# Nanobody designs against an anti-sigma factor antagonist

The target is an anti-sigma factor antagonist from Chlamydiota.

Target sequence: MALMEGAIEISEEQEHGILIFHIKGRLDAISSPKAEKKIFEKINDGHYKLLMDFSEVSYLSSAGMRMLLSTSKKLKAFSGKLVLCCVTPNVMDVLKMSGFDHVLEITTSKELALSAFH

Starting nanobody, numbered sequentially rather than by an antibody scheme: DVQLVESGGGLVQPGGSLRLSCAASGFTFSIDIMGWFRQAPGKEREFIGSIFSFLGITFYAVSEKGRFTISRDNSKNTLYLQMNSLRPEDTAVYYCAALSFVSGSTYSIYWGQGTLVTVSS

The predicted pose of the binder on its target:
Amino acid sequence: MALMEGAIEISEEQEHGILIFHIKGRLDAISSPKAEKKIFEKINDGHYKLLMDFSEVSYLSSAGMRMLLSTSKKLKAFSGKLVLCCVTPNVMDVLKMSGFDHVLEITTSKELALSAFH
Amino acid sequence: DVQLVESGGGLVQPGGSLRLSCAASGFTFSIDIMGWFRQAPGKEREFIGSIFSFLGITFYAVSEKGRFTISRDNSKNTLYLQMNSLRPEDTAVYYCAALSFVSGSTYSIYWGQGTLVTVSS
Repeated sequence: MALMEGAIEISEEQEHGILIFHIKGRLDAISSPKAEKKIFEKINDGHYKLLMDFSEVSYLSSAGMRMLLSTSKKLKAFSGKLVLCCVTPNVMDVLKMSGFDHVLEITTSKELALSAFH
Repeated sequence: DVQLVESGGGLVQPGGSLRLSCAASGFTFSIDIMGWFRQAPGKEREFIGSIFSFLGITFYAVSEKGRFTISRDNSKNTLYLQMNSLRPEDTAVYYCAALSFVSGSTYSIYWGQGTLVTVSS
């Protein structure tokens, strides 16, 4: 079995005007630009309230962090909002080490994340 | 042997300034993020600020904005913390941390042993 970098699954759903991305796998140098393209297409289509479910994100690279920053910045330009939920302990350590928990809104559950858009 | 060594701590009067250094050695791989943390007696470790190697971006905790400046000398793998207008509340052990991404693998996070800063009249 070959381990392939860049493998990621993204599924979408909407709940009361909030677009939810369920991200599964690794946000690395290969997958992060692909994720960014998909997310930016939705923002350009008018989706300004975005929730990223990180419960199945196992790895977040520097490219993944760059994608999070660019998404947050783009949403702010449209008076929108990005919320992350359900971040795994290893990925949370990376976010805290980098200070991203001071820039991004992160909640422990999907329910708390949804209420952050009220 | 991978090592982060903080230096420059000591006793300083309120309103004074201090410059901390963190020398990184023994790394055979890139250091992607370096940051400063502190821990006062009886408190949890607190984030001060960090710098990304690839982006040249520096993040600061909101409470420290304007008093502290982080910089990095990539040629020496040395991180600096310039602290100005020091207050007794800044008394803590100051830690350097480094994070390396390894393509296709897990993260590696490294901590220094700390340098004590005491702000007292």

All structures are computed, and each effect comes from comparing predicted interfaces, not from measurement.

## S105Y and I109F

The predicted effect of S105Y and I109F, both in CDR3, is positive, and this design becomes the running best. Tyrosine rests against the target's R26 and Y59, which serine only grazes. Phenylalanine keeps isoleucine's contact with target M97 and adds D93 and V94. Both rings cover more surface, so either could be responsible.

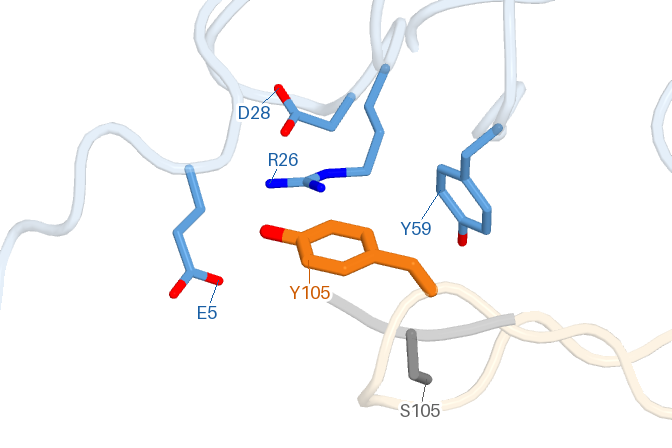
S105Y near target E5, R26, D28 and Y59, with the old side chain gray, the new one orange and target residues blue. Here and below, any dashes link polar atoms that lie close in one sampled model; some don't hold up in repeat predictions, and the text doesn't count them.

## T106F

With T106F in CDR3, the design is a poorer predicted binder. Like threonine, the ring only skims target Y59, while the binder's neighbouring Y105 stops packing there. The extra bulk may disturb the loop.

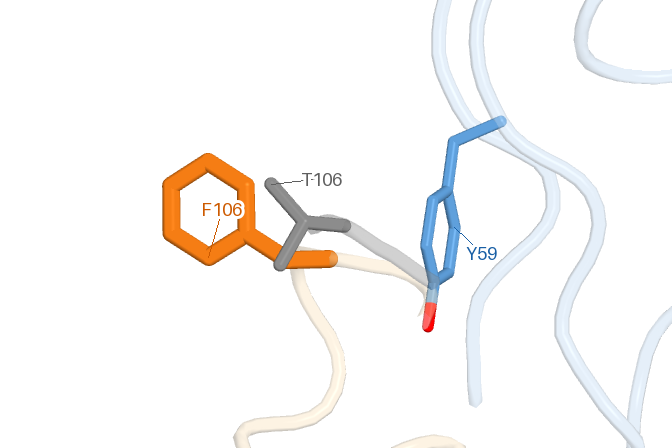
T106F beside target Y59.

## Y105F and Y107T

Combining Y105F and Y107T is predicted to be damaging. Binder Y107 contacts target Y59, L60 and V94 and hydrogen-bonds to the L60 backbone, whereas threonine reaches only V94. Binder F105 turns its packing from target R26 and Y59 to E5. New hydrogen bonds from the CDR3 backbone apparently do not compensate, and neither change can be blamed alone.

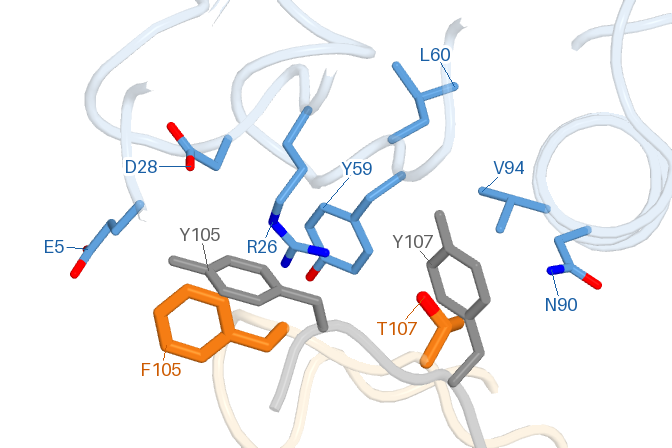
Y105F and Y107T with target E5, R26, Y59, L60 and V94.

## S50D and L55Q

Together, the CDR2 changes S50D and L55Q have a strongly negative predicted effect. In the running best, S50 hydrogen-bonds to the backbone of target S98, and L55 lies against target R66. The variant cannot be placed reliably, so its contacts are unknown. Burying a charge and replacing a hydrophobic side chain are both plausible costs.

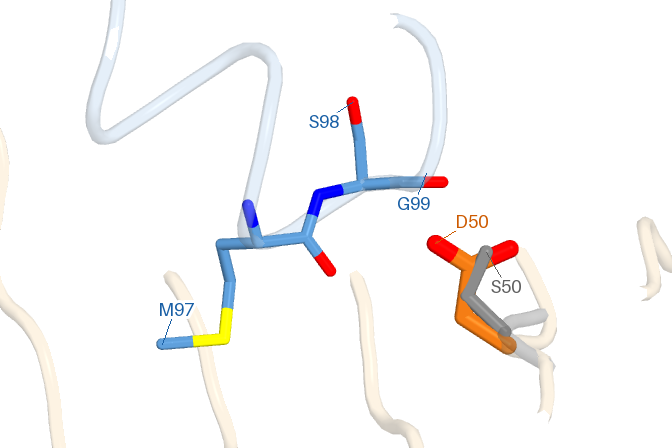
S50D, laid onto the earlier design's pose, with target M97, S98 and G99.

## F52I

F52I in CDR2 gives a better predicted binder and is carried forward. Isoleucine retains the ring's contacts with target S98 and F100 but gives up M65. Some packing is lost elsewhere too, while the backbone of binder G104 gains a hydrogen bond to target Y59. A smaller side chain may fit more comfortably, though the contacts do not clearly explain the gain.

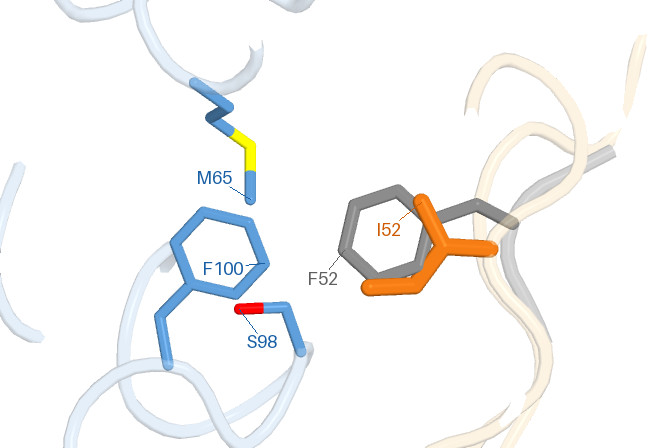
F52I with target M65, S98 and F100.

## Y105L

Y105L is predicted to be tolerated, leaving the running best unchanged. Binder Y105 now meets target R26 and Y59 through backbone hydrogen bonds, and leucine keeps the bond to R26. Backbone contacts need no ring, which may explain the indifference.

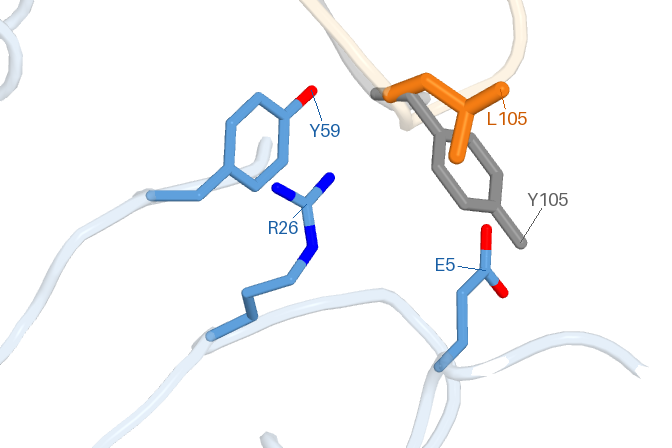
Y105L with target E5, R26 and Y59.

## Y105D

The predicted effect of Y105D is neutral, so tyrosine stays. Aspartate replaces the backbone hydrogen bonds with packing and a salt bridge to target R26. Pairing these charges may only just repay the lost bonds and the cost of shedding water.

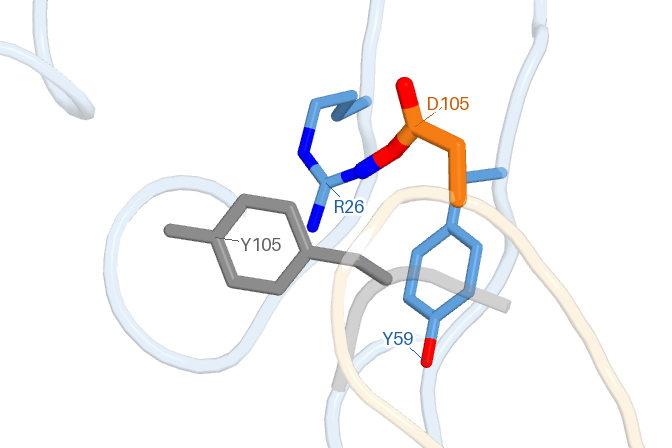
Y105D with target R26 and Y59, the old binder laid onto the new pose.

## F59W and F109H

A design carrying F59W in CDR2 and F109H in CDR3 is a poorer predicted binder. Tryptophan keeps target F100 and V103, adds L69 and S98, and hydrogen-bonds to the S98 backbone. Histidine keeps target M97 but loses D93 and V94, and the binder's F37, I52 and F54 also lose packing. Crowding by tryptophan or the smaller, more polar histidine could be the cause.

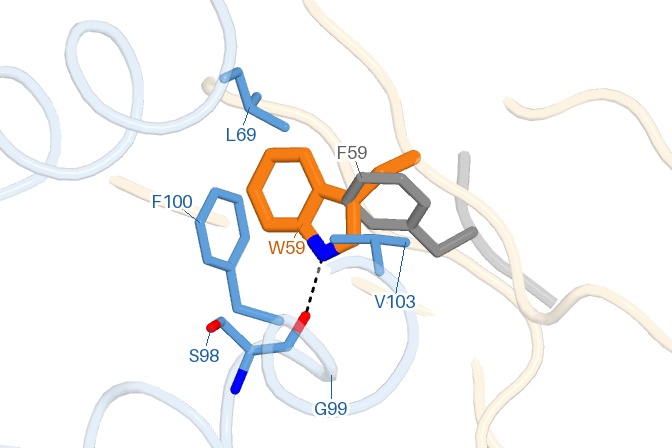
F59W with target L69, S98, G99, F100 and V103.

## L55S

L55S is predicted to be very damaging. Leucine lies against target R66 and F100, while serine finds no lasting partner. The whole pose shifts: the binder's framework F47 leaves target S98, G99 and H102 for K96, and binder R45 forms a salt bridge with target D93. Leucine's hydrophobic bulk seems to hold CDR2 in place.

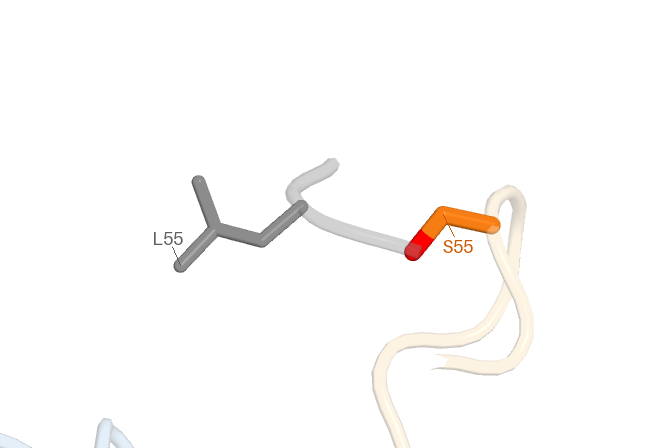
L55S, with the old binder laid onto the new pose.

## V102G

The CDR3 change V102G is predicted to be advantageous and joins the running best. Valine makes no consistent contact, and glycine only brushes target Y59. Nearby, binder Y105 regains packing with target Y59, and binder Y107 with target N90, although the backbone hydrogen bond from binder G104 disappears. Glycine's flexibility may let the loop seat its rings better.

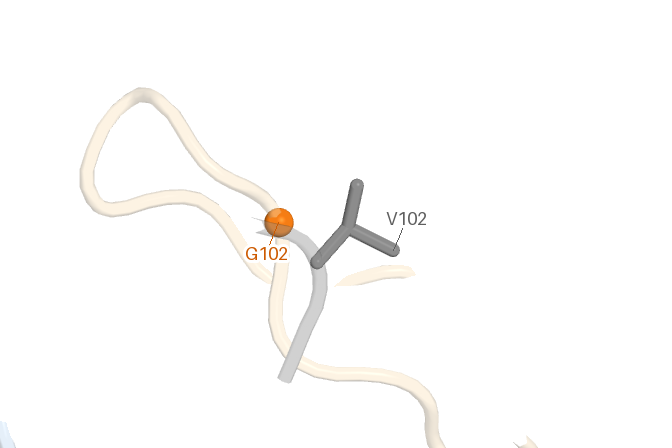
V102G, with no target residue near enough to draw.

## Y105W and Y107T

Pairing Y105W with Y107T yields a comparable predicted binder, and neither change is kept. Tryptophan preserves the contacts with target R26 and Y59. Threonine again holds only target V94, losing Y59, L60 and N90. Binder Y107 is thus replaceable in this setting, perhaps because the larger ring at 105 or the glycine at 102 compensates.

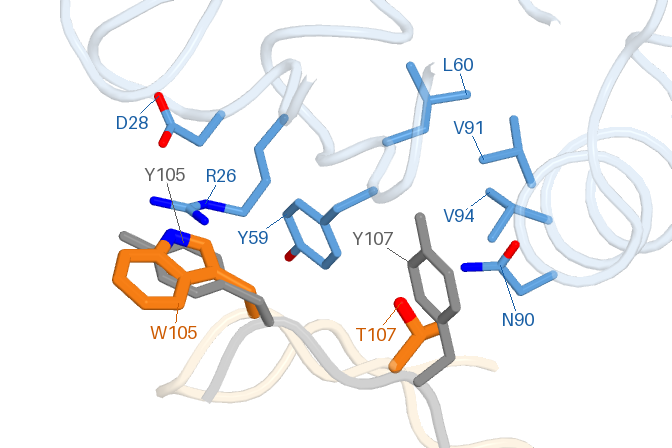
Y105W and Y107T with target R26, Y59, L60, N90 and V94.

## F101L

For F101L in CDR3, the predicted effect is negative. Leucine keeps target S62 and V94 and gains a backbone hydrogen bond to Y59, but loses S61. The binder's Y105 and Y107 also lose some packing, suggesting that the phenyl ring both fills this site and supports the loop.

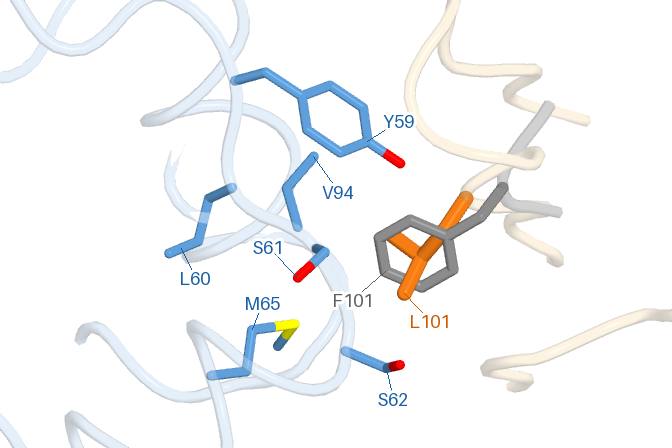
F101L with target Y59, S61, S62 and V94.

## I57L

I57L in CDR2 is predicted to be tolerated but is not adopted. Both isomers make only glancing contact with target L69, so moving the branch probably matters little.

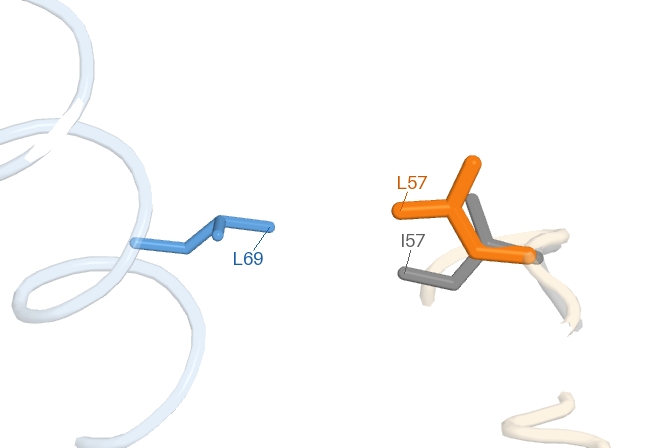
I57L beside target L69.

## F109Y

F109Y has a neutral predicted effect, and phenylalanine remains. Tyrosine keeps target M97 and exchanges packing against D93 and V94 for a hydrogen bond to the V94 backbone, apparently an even trade.

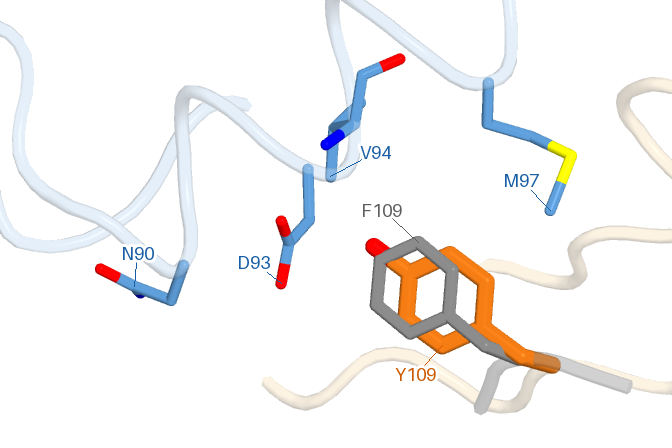
F109Y with target N90, D93, V94 and M97.

## T106I

With T106I, predicted binding is about the same, and the running best stands. Isoleucine, like threonine, only skims target Y59. Both are compact and beta-branched, which may be why the loop accepts this change more readily than phenylalanine.

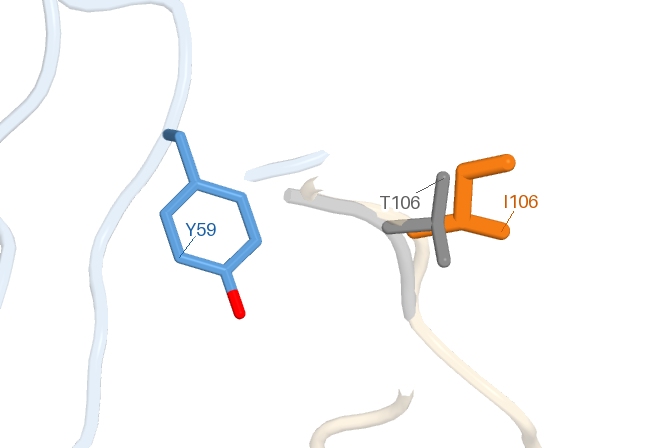
T106I beside target Y59.

## I33Y

I33Y in CDR1 makes a much poorer predicted binder. Isoleucine nestles among target M65, M97 and S98, while tyrosine retains only S98. The binder's I52 and F54 lose contacts as well. A long, polar-tipped ring probably does not fit between the methionines and displaces CDR2.

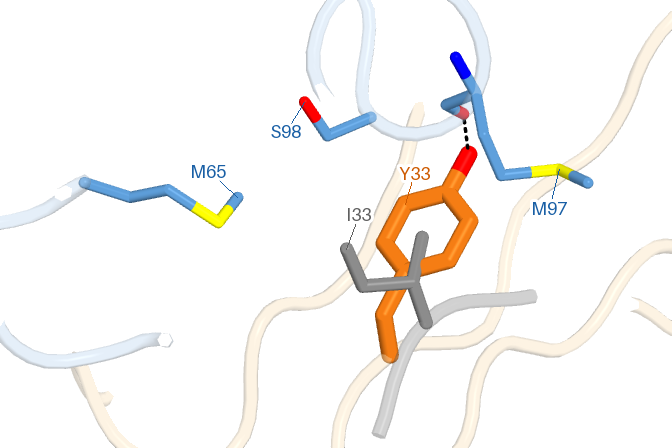
I33Y with target M65, M97 and S98.

## G102L

G102L is predicted to be tolerated, and glycine stays. Either residue makes only faint contact with target Y59. Since leucine does as well, flexibility alone is unlikely to explain the gain from V102G; removing valine's beta branch may matter more.

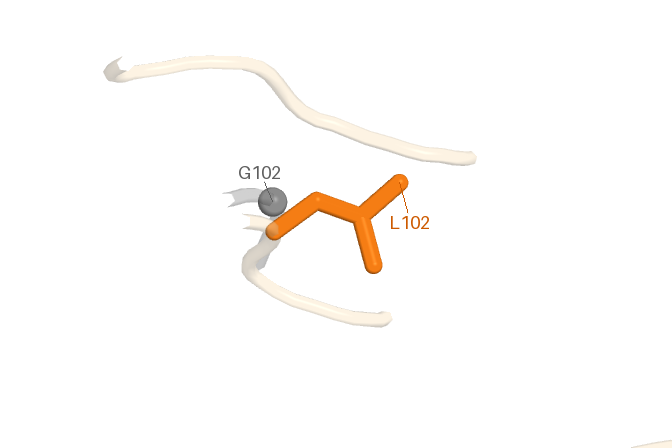
G102L, with no target residue within drawing range.

## F101V

The predicted effect of F101V is strongly negative. Valine gives up target S61, S62 and V94 for Y59, and the binder's F54, L55 and L99 lose packing too. Valine costs more here than leucine, which suggests that the site needs size and reach as well as hydrophobicity.

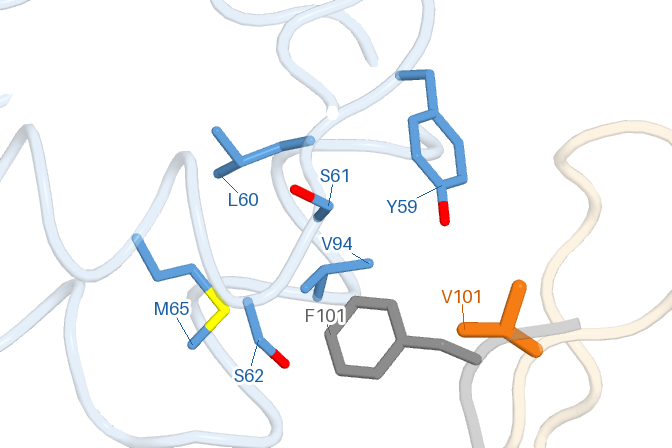
F101V with target Y59, S61, S62 and V94.

## F54R

F54R in CDR2 is predicted to be damaging. Phenylalanine lies against target S62 and M65, and its backbone hydrogen-bonds to R66. Arginine keeps only S62, and the binder's I33, L55 and Y107 also shed contacts. A positive charge probably sits poorly beside the target's methionine and arginine.

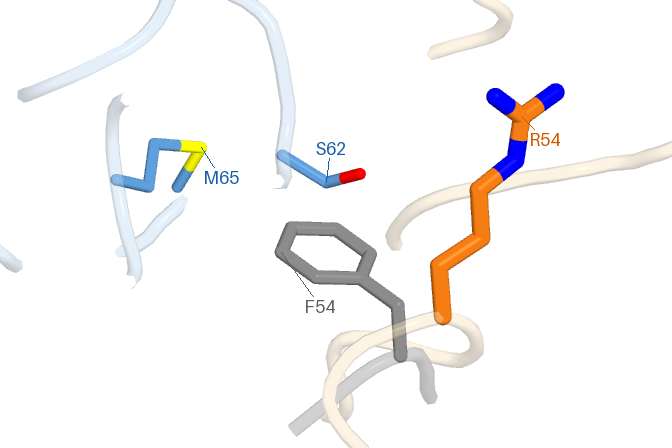
F54R with target S62 and M65.

## The resulting design

The overall best carries F52I, V102G, S105Y and I109F. It is a far better predicted binder than the start, with a confidently modelled interface.

Final sequence: DVQLVESGGGLVQPGGSLRLSCAASGFTFSIDIMGWFRQAPGKEREFIGSIISFLGITFYAVSEKGRFTISRDNSKNTLYLQMNSLRPEDTAVYYCAALSFGSGYTYSFYWGQGTLVTVSS

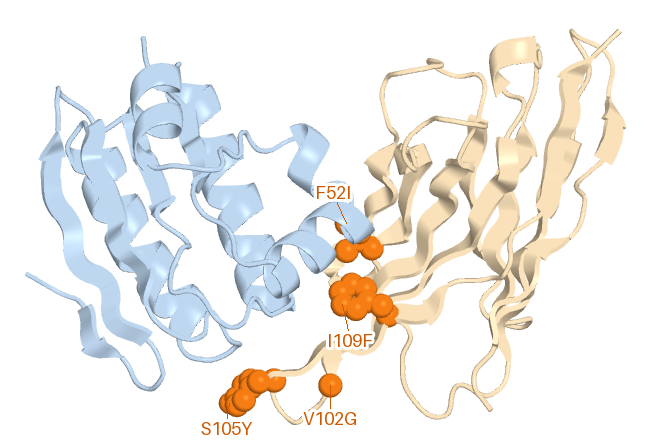
The final complex, with the target pale blue, the binder pale orange and side chains that differ from the start as orange spheres.

## What this target wants from a binder

The predictions favor hydrophobic cover for the target's helical surface around M65, V94, M97, S98 and F100. The binder's I33, F37, A97, L99, F109 and W111 surround target M97. Its F47, S50 and I52 meet target S98, with S50 bonding to the backbone, and its F59 covers target F100 and V103.

Single changes favor compact aliphatic side chains at binder positions 33 and 52, leucine at 55, and phenylalanine at 54 and 101. Position 109 accepts phenylalanine or tyrosine. The edge facing target R26 and Y59 is more permissive: binder position 105 takes aromatic, aliphatic or acidic residues, and 102 does better with glycine or leucine than with valine.

The predictions argue against rings at binder positions 33 and 106, smaller side chains at 101, arginine at 54 and serine at 55. S50D with L55Q, F59W with F109H, and Y105F with Y107T are disfavored as pairs. A new hydrogen bond or salt bridge does not by itself ensure better predicted binding, especially when packing is lost around it.